Substitutions at the interface of a minibinder for a Peptidoglycan domain protein

The target is a Peptidoglycan domain protein from Prevotellaceae bacterium, and the binder is a 63-residue minibinder.

Target sequence: MTDINPFLRHLLRFEAGVADRNLSTDKLFQKAQVKGFANDPDDRGGATMIGVTLAAFTAWRKQHGRPAPTVKELKALSYEEWRDIVEKDFWKRCKADELKSQSVAMMLADFTFHSGAHGIKALQRVLAVKVDGIMGAQTLSSANATPPATLFAALKAERLRFLQLIVKNNPRQKKFIKGWITRVEALSFTG

Starting binder sequence: SALPRIAEEAFVVLKLLSREDLESLSPSDFEALVRNIFVRLFGGAVDDGDSERYFREFLDALR

Predicted structure:
């Protein structure tokens, strides 16, 4: 059974720059929250708290029958709200909880978190199934039927190729590639 | 023939992975990875005798 907790900690490291193996994930989030807010007008998603956009928080609030949040409320996003949004919109949307391999689940979920639908599409290319960006039953069954170490390596290679293509197509983004590769390389195959 | 170009592209993909990534794979998992990359570059089929022979020669050359 895959576990979301290592993924949450991975996100806190790479979205907010915090890692401390002696802190529980909720306490690590509280530390990250102090510096995890970003509102760069040149950045596509707009205001974010540790990778959760105001738009994602708005959708989550609507699903829970609550009014649209303010930017102030996004800054004060609770660990439970952040975890719930990450779990529902990324971990479960990727069906990472149904994958046999924790390492593959981590790579897929992080790729999707960082690069959107390109994550699932890359998996589908690796599996040679329909490339529609939707983690459906056929994609899941094919992923779980593939040897995990092979699938992890193939998906990692496809993610790295995707990052190289971004820079090739927009050389101004070359300044980001080192950080992107570091994030990918932090995920290793362990099972 | 397209085989030398496919081999060059497969090598480029493999070089994206670190030596540690590749060395952590069992021999059978490494072969499965190389076959996965090769089949995708062939357009989905490496199942005739000539393609299988070329794949095995490519795999041996990676050693």
């Amino acid at each position: 059974m895959t576990d979301i907790n290592p993924f949450l900690r991975h996100l806190l490291r790479f979205e907010a720059g915090v890692a401390d193996r002696n802190l529980s994930t909720d306490k690590l989030f509280q530390k990250a929250q102090v510096k995890g807010f970003a509102n760069d007008p040149d950045d596509r998603g707009g205001a974010t708290m540790i990778g959760v956009t105001l738009a994602a928080f708005t959708a989550w609030r609507k699903q829970h029958g609550r009014p649209a949040p303010t930017v102030k409320e996004l800054k004060a996003l609770s660990y439970e709200e952040w975890r719930d949004i990450v779990e529902k919109d990324f971990w479960k949307r990727c069906k990472a909880d149904e994958l046999k391999s924790q390492s593959v689940a981590m790579m897929l979920a992080d790729f999707t978190f960082h690069s959107g639908a390109h994550g699932i599409k890359a998996l589908q290319r690796v599996l040679a199934v329909k490339v529609d960006g939707i983690m459906g039953a056929q994609t899941l069954s094919s992923a779980n039927a593939t040897p995990p170490a092979t699938l992890f390596a193939a998906l990692k290679a496809e993610r790295l190729r995707f990052l190289q293509l971004i820079v090739k197509n927009n050389p101004r983004q070359k300044k980001f590639i080192k950080g992107w590769i570091t994030r990918v390389e932090a995920l290793s195959f362990t099972g | 023939s397209a085989l030398p170009r496919i081999a060059e592209e497969a090598f480029v993909v493999l070089k994206l992975l670190s030596r540690e990534d590749l060395e952590s794979l069992s021999p059978s998992d490494f072969e499965a990875l190389v076959r996965n990359i090769f089949v995708r570059l062939f357009g989905g089929a490496v199942d005739d005798g000539d393609s299988e022979r070329y794949f095995r020669e490519f795999l041996d050359a990676l050693r």

Both the structures and the verdicts on binding described here are computed from predicted complexes, not measured.

The first design makes one substitution in the starting binder, which serves as the incumbent, the design to beat. It is A to Q at position 32, in the binder's third helix, where the small A32 rests against T150 of the target. The calculation strongly disfavors it, and the incumbent stays. The complex is no longer predicted with confidence, so no contacts can be read for Q32. A plausible reason is size: a longer, polar side chain may not fit a space that held only a methyl group.

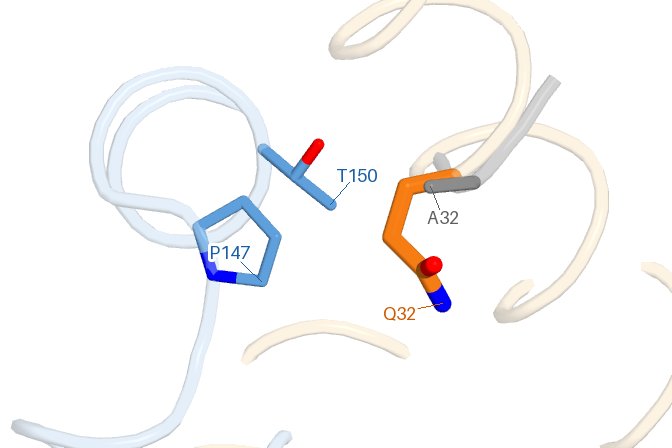
A to Q at binder position 32, old side chain gray and new one orange, laid onto the earlier pose beside target residues P147 and T150 in blue. Dashes in these pictures mark polar contacts in a single prediction; the discussion ignores those that don't recur across predictions.

Next comes D to S at position 21, in the binder's second helix. D21 lies against the target's K156 and forms a salt bridge with it, although the target's E185, also negative, is close by. Predicted affinity falls by a large margin, so D21 is retained. No reliable pose emerges for S21. The likely cause is lost charge: S is polar but neutral, and cannot pair with K156 as an acid does.

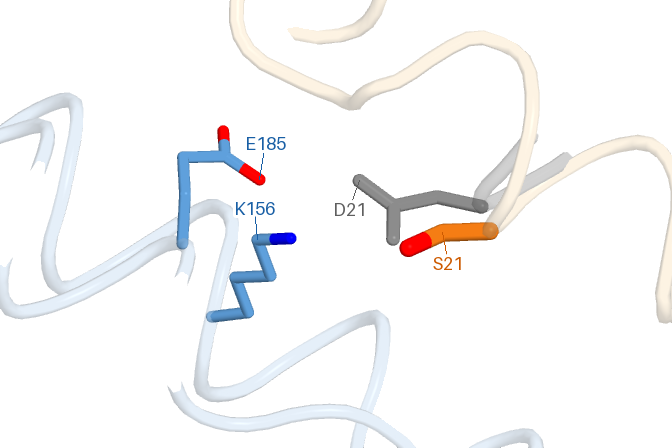
D to S at binder position 21, laid onto the earlier pose near target residues K156 and E185.

The third design changes V to E at position 12, in the first helix. V12 has no lasting contact with the target. The calculation favors the substitution, a plain predicted gain, and E12 is carried forward into the new incumbent. E12 does not touch the target either, so the contacts do not explain the gain. One possibility is that a charged side chain suits a position away from the interface better than a greasy one.

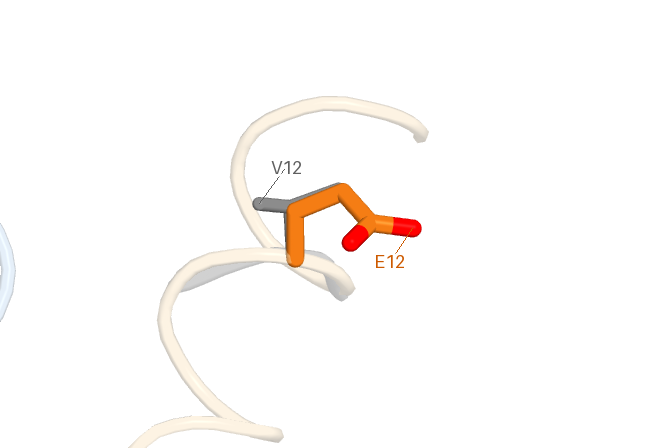
V to E at binder position 12, with no target residue close enough to be drawn.

Four substitutions now arrive together: L to Y at position 17, D to E at 21, A to S at 32 and L to V at 33. In the incumbent, L17 sits in a loop against A153, K156 and A157, D21 pairs with K156, A32 meets T150, and L33 fills space beside A153 and A154. The result is a large predicted loss, and none of the four is kept. The model gives no trustworthy pose, and the loss cannot be assigned to any one change. D to E does preserve the negative charge, so if position 21 contributes, the length of the side chain may matter as well as its charge.

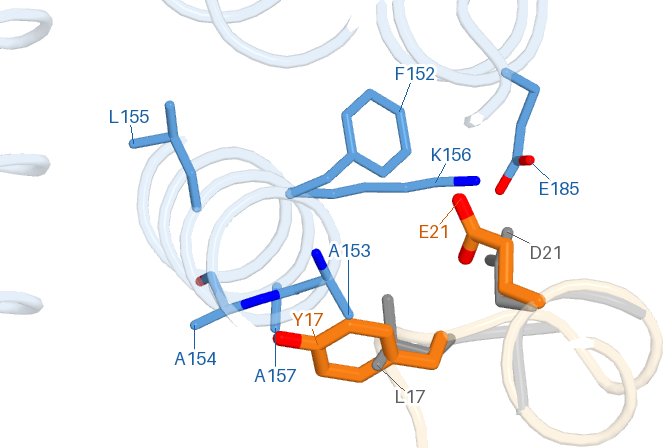
L to Y at position 17 and D to E at position 21, laid onto the earlier pose near target residues F152, A153, A154, L155, K156, A157 and E185.

Another group of four follows: L to P at position 17, L to I at 25, N to V at 36 and R to Y at 40. L17 keeps its place against A153, K156 and A157, while L25, in a loop, covers A149. In the third helix, the N36 side chain hydrogen-bonds to the backbone of V126, and R40 lies along R125, forms a salt bridge with E158 and has the like-charged R161 nearby. The calculation disfavors this design heavily, and the incumbent is unchanged. With no dependable pose, the shares of blame stay unknown, though replacing R40 with Y does remove the positive charge that pairs with E158.

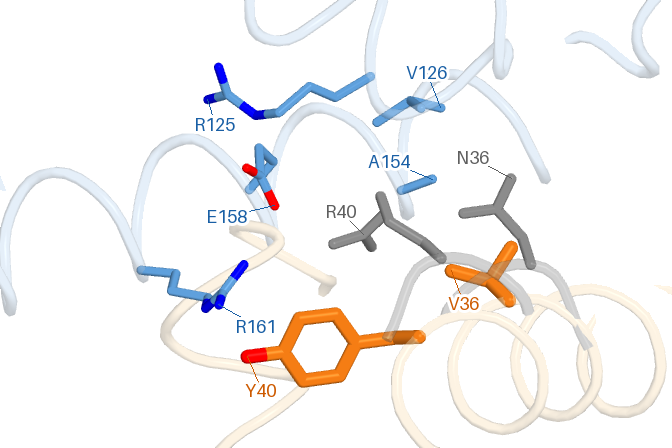
R to Y at position 40 and N to V at position 36, laid onto the earlier pose near target residues R125, V126, A154, E158 and R161.

The sixth design is a single change, L to M at position 16, near the end of the first helix. L16 nestles against L160 and the side chain of R161. Predicted affinity decreases sharply, and L16 remains. The modelled complex loses its confidence. Since M is also hydrophobic, greasiness alone seems not to be enough here; the branched shape of L may fit better than a straight, flexible chain.

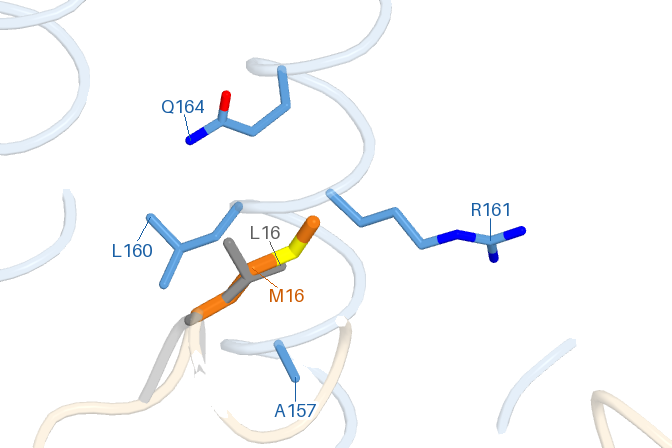
L to M at binder position 16, laid onto the earlier pose near target residues A157, L160, R161 and Q164.

At position 39, in the third helix, V is replaced by R. V39 makes no steady contact with the target. Here the verdict is essentially level: predicted affinity neither rises nor falls appreciably, and the incumbent keeps V39. R39 reaches only as far as a faint touch on A128, a small side chain with no charge to pair with, which may be why the longer residue brings so little.

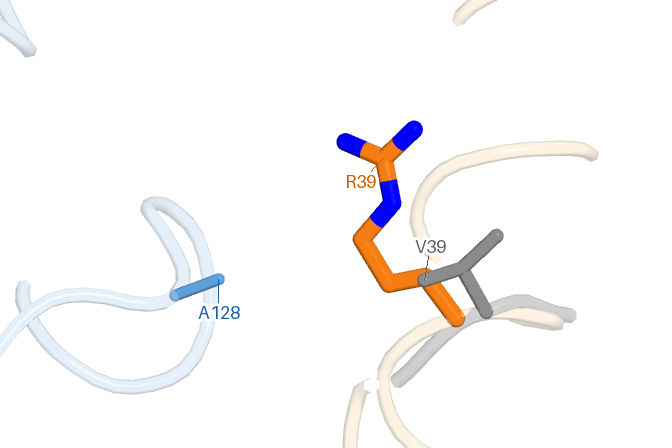
V to R at binder position 39, near target residue A128.

The next design combines L to F at position 16, L to A at 25, A to V at 32 and N to Q at 36. The residues being replaced contact L160 and R161, A149, T150, and the backbone of V126, respectively. A large predicted loss results, and all four substitutions are dropped. The pose is too uncertain to show what the new residues do. Cutting L25 down to A would leave less hydrophobic surface for A149, but the data cannot separate that from the other three changes.

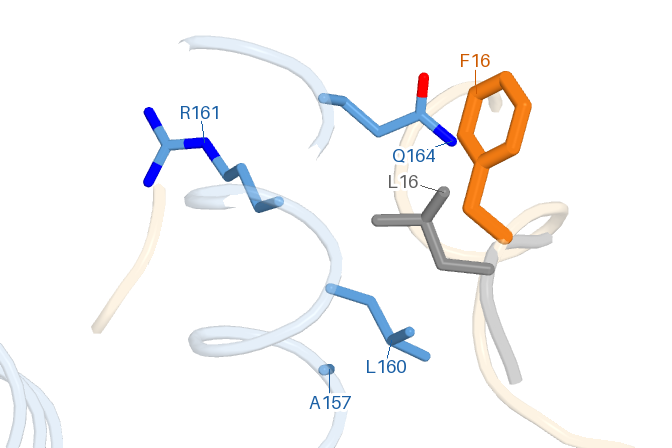
L to F at binder position 16, laid onto the earlier pose near target residues A157, L160, R161 and Q164.

Position 16 is then tested alone again, this time with L to Y. As before, the old residue is the L that sits on L160 and R161. The substitution is strongly disfavored by the calculation, and L16 stays in the incumbent. No confident arrangement is found for Y16. Its ring is bulkier than L and carries a polar hydroxyl, either of which could be unwelcome beside L160.

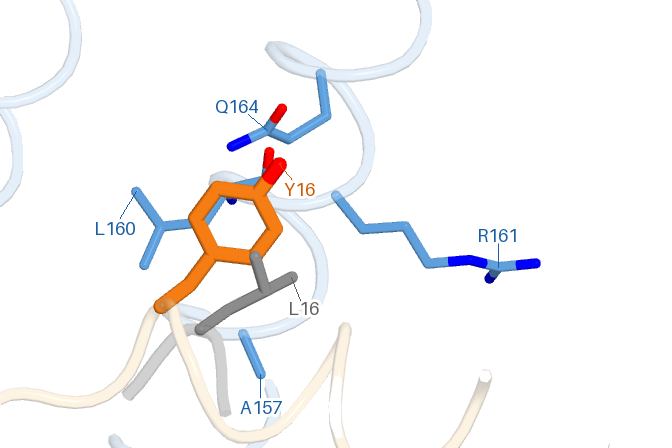
L to Y at binder position 16, laid onto the earlier pose near target residues A157, L160, R161 and Q164.

The tenth design joins S to R at position 24, A to Q at 32, N to I at 36 and L to I at 41. S24, in the second helix, has no steady contact; A32 meets T150; N36 hydrogen-bonds through its side chain to the backbone of V126; and L41 only grazes R161. Predicted affinity increases by a large margin, and all four substitutions enter the new incumbent. R24 now lightly meets S188 and F189, Q32 covers P147 and T150, I36 sits on V126 and A154, and I41 reaches R125, V126 and E158. Nearby, L25 adds contact with A153, while R40 gives up its salt bridge with E158 and instead hydrogen-bonds to the backbone of V126. Broader contact, much of it hydrophobic, probably contributes, but the gain belongs to the group. Q32, heavily disfavored alone, is evidently tolerated in this company.

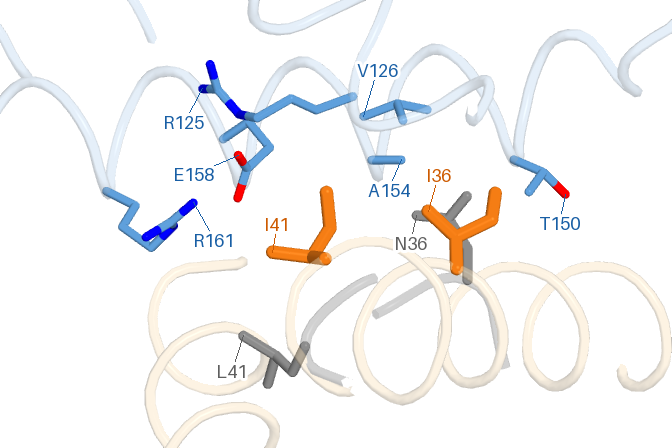
N to I at position 36 and L to I at position 41, near target residues R125, V126, T150, A154, E158 and R161.

Four more changes are tried on that incumbent: V to M at position 13, D to E at 29, I to L at 41 and L to V at 59. V13 touches R161; D29 hydrogen-bonds to T150 through both its backbone and its side chain; I41 has the contacts just described; and L59, in the fourth helix, is away from the target. Predicted affinity barely moves, and the incumbent stands. M13 adds A157 to its contact with R161, but E29 keeps only the backbone hydrogen bond and L41 shrinks back to a light touch on R161. Small gains and losses may simply offset one another.

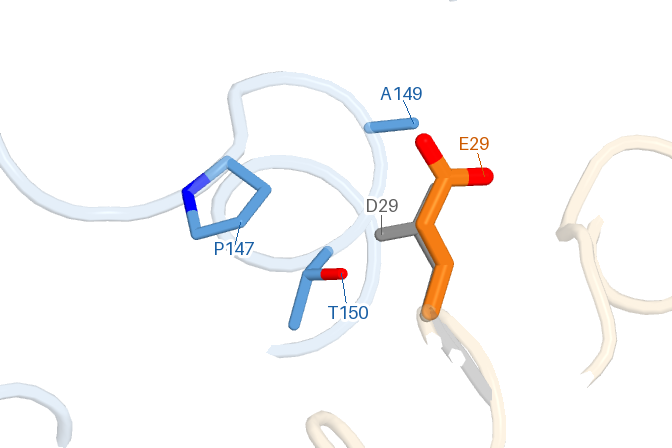
D to E at binder position 29, near target residues P147, A149 and T150.

The following design has a single substitution, F to R at position 11 in the first helix, where F11 makes no steady contact with the target. The calculation favors it, a plain gain in predicted affinity, and R11 joins the incumbent. R11 has no target contact of its own, and L17 even loses its contact with A153, so the interface does not account for the improvement. As at position 12, a charged residue may simply be better suited than a hydrophobic one to a place off the interface.

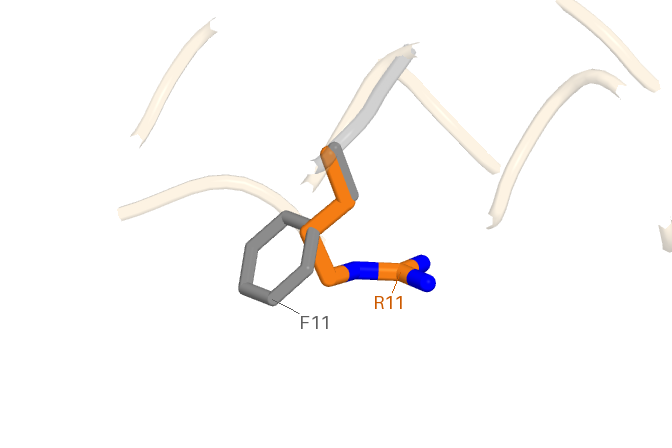
F to R at binder position 11, with no target residue close enough to be drawn.

Now L becomes F at position 17, D becomes N at 21, R becomes I at 24 and R becomes L at 40. L17 lies on K156 and A157, and D21 holds its salt bridge with K156. The R24 side chain hydrogen-bonds to the backbone of F189 and rests on that residue, while R40 hydrogen-bonds to the backbone of V126 and covers L127 and A128. This is a large predicted loss, and the incumbent is retained whole. The pose is not reliable. Three of the substitutions remove a charge, and I and L cannot replace the side-chain hydrogen bonds of the two arginines, which is a reasonable though unseparated explanation.

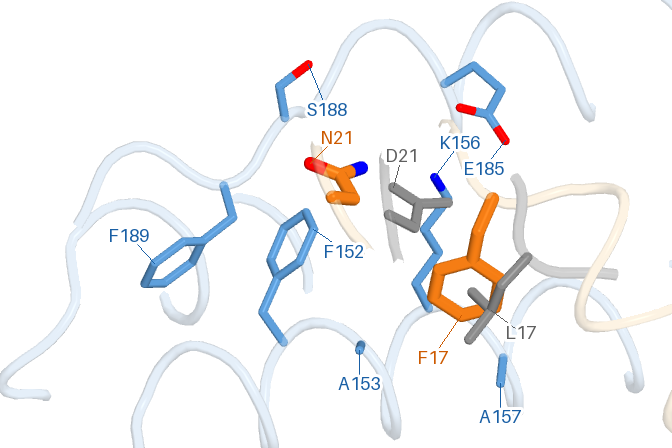
L to F at position 17 and D to N at position 21, near target residues F152, A153, K156, A157, E185, S188 and F189.

A to V at position 7 comes next, in the first helix and clear of the target. Predicted affinity drops by a large margin, and A7 is kept. V7 makes no steady contact either, but the interface shifts elsewhere: L25 leaves A153, D29 loses its side-chain hydrogen bond to T150, and R40 loses its bond to the V126 backbone and moves against the like-charged R125. The bulkier V may disturb the binder's own packing, with effects that reach the interface.

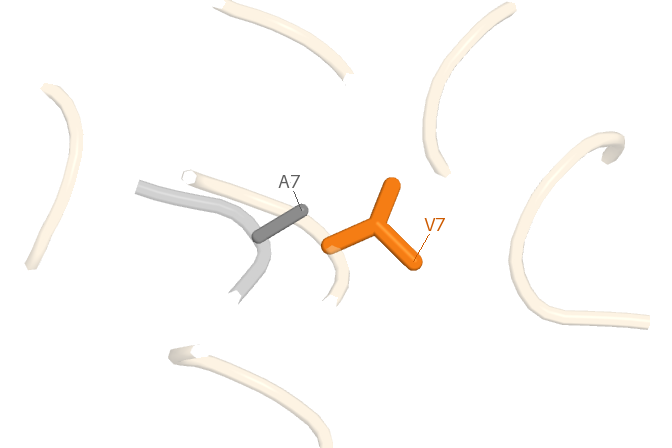
A to V at binder position 7, with no target residue close enough to be drawn.

The fifteenth design changes L to G at position 25, D to E at 29, Q to V at 32 and I to V at 36. L25 covers A149 and A153, D29 bonds twice to T150, Q32 lies on P147 and T150, and I36 sits on V126 and A154. The calculation disfavors the combination strongly, so the incumbent survives. No firm pose is available for the new residues. G25 has no side chain with which to cover the two alanines, and V36 is smaller than I, so lost hydrophobic contact is a fair guess, shared among changes that were never separated.

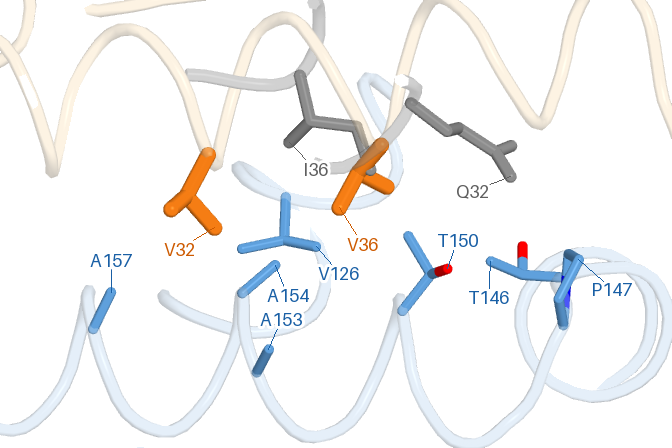
I to V at position 36 and Q to V at position 32, near target residues V126, T146, P147, T150, A153, A154 and A157.

The best design overall is therefore the incumbent that gained R11. It differs from the start by F to R at 11, V to E at 12, S to R at 24, A to Q at 32, N to I at 36 and L to I at 41, and its predicted affinity is far higher than the starting binder's.

Final binder sequence: SALPRIAEEAREVLKLLSREDLERLSPSDFEQLVRIIFVRIFGGAVDDGDSERYFREFLDALR

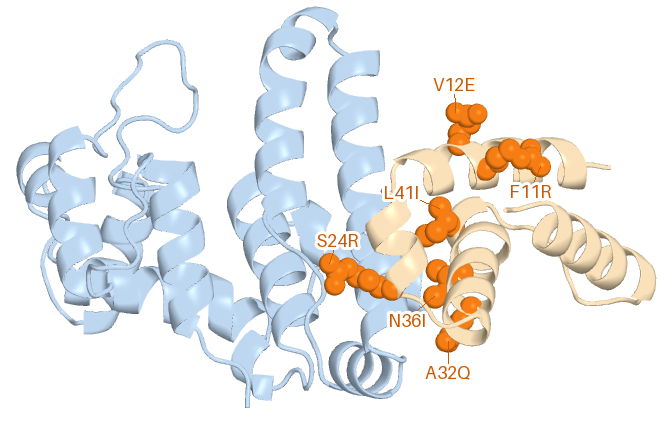
The whole final complex, target pale blue and binder pale orange, with the side chains that differ from the start shown as orange spheres.

What does this target want from a binder? The predictions favor L at position 16, against L160 and R161; M and Y each fail there alone. They favor D at 21, facing K156: S fails alone, and E and N fail in groups. Hydrophobic residues suit the surface around A149, A153, A154, K156 and A157, where L17, L25 and L33 sit, though their replacements were tested only in company. I36 and I41 cover V126 and its neighbors within the winning group, and L at 41 was about as good in a mixed design. R24 and R40 offer side-chain hydrogen bonds to the backbones of F189 and V126, and no design that replaced either one did well. D29 bonds to T150, but E there gave mixed results in mixed company. Q32 depends on its surroundings, failing alone and succeeding with partners. Off the interface, charge at 11 and 12 is favored, while extra bulk at 7 is best avoided.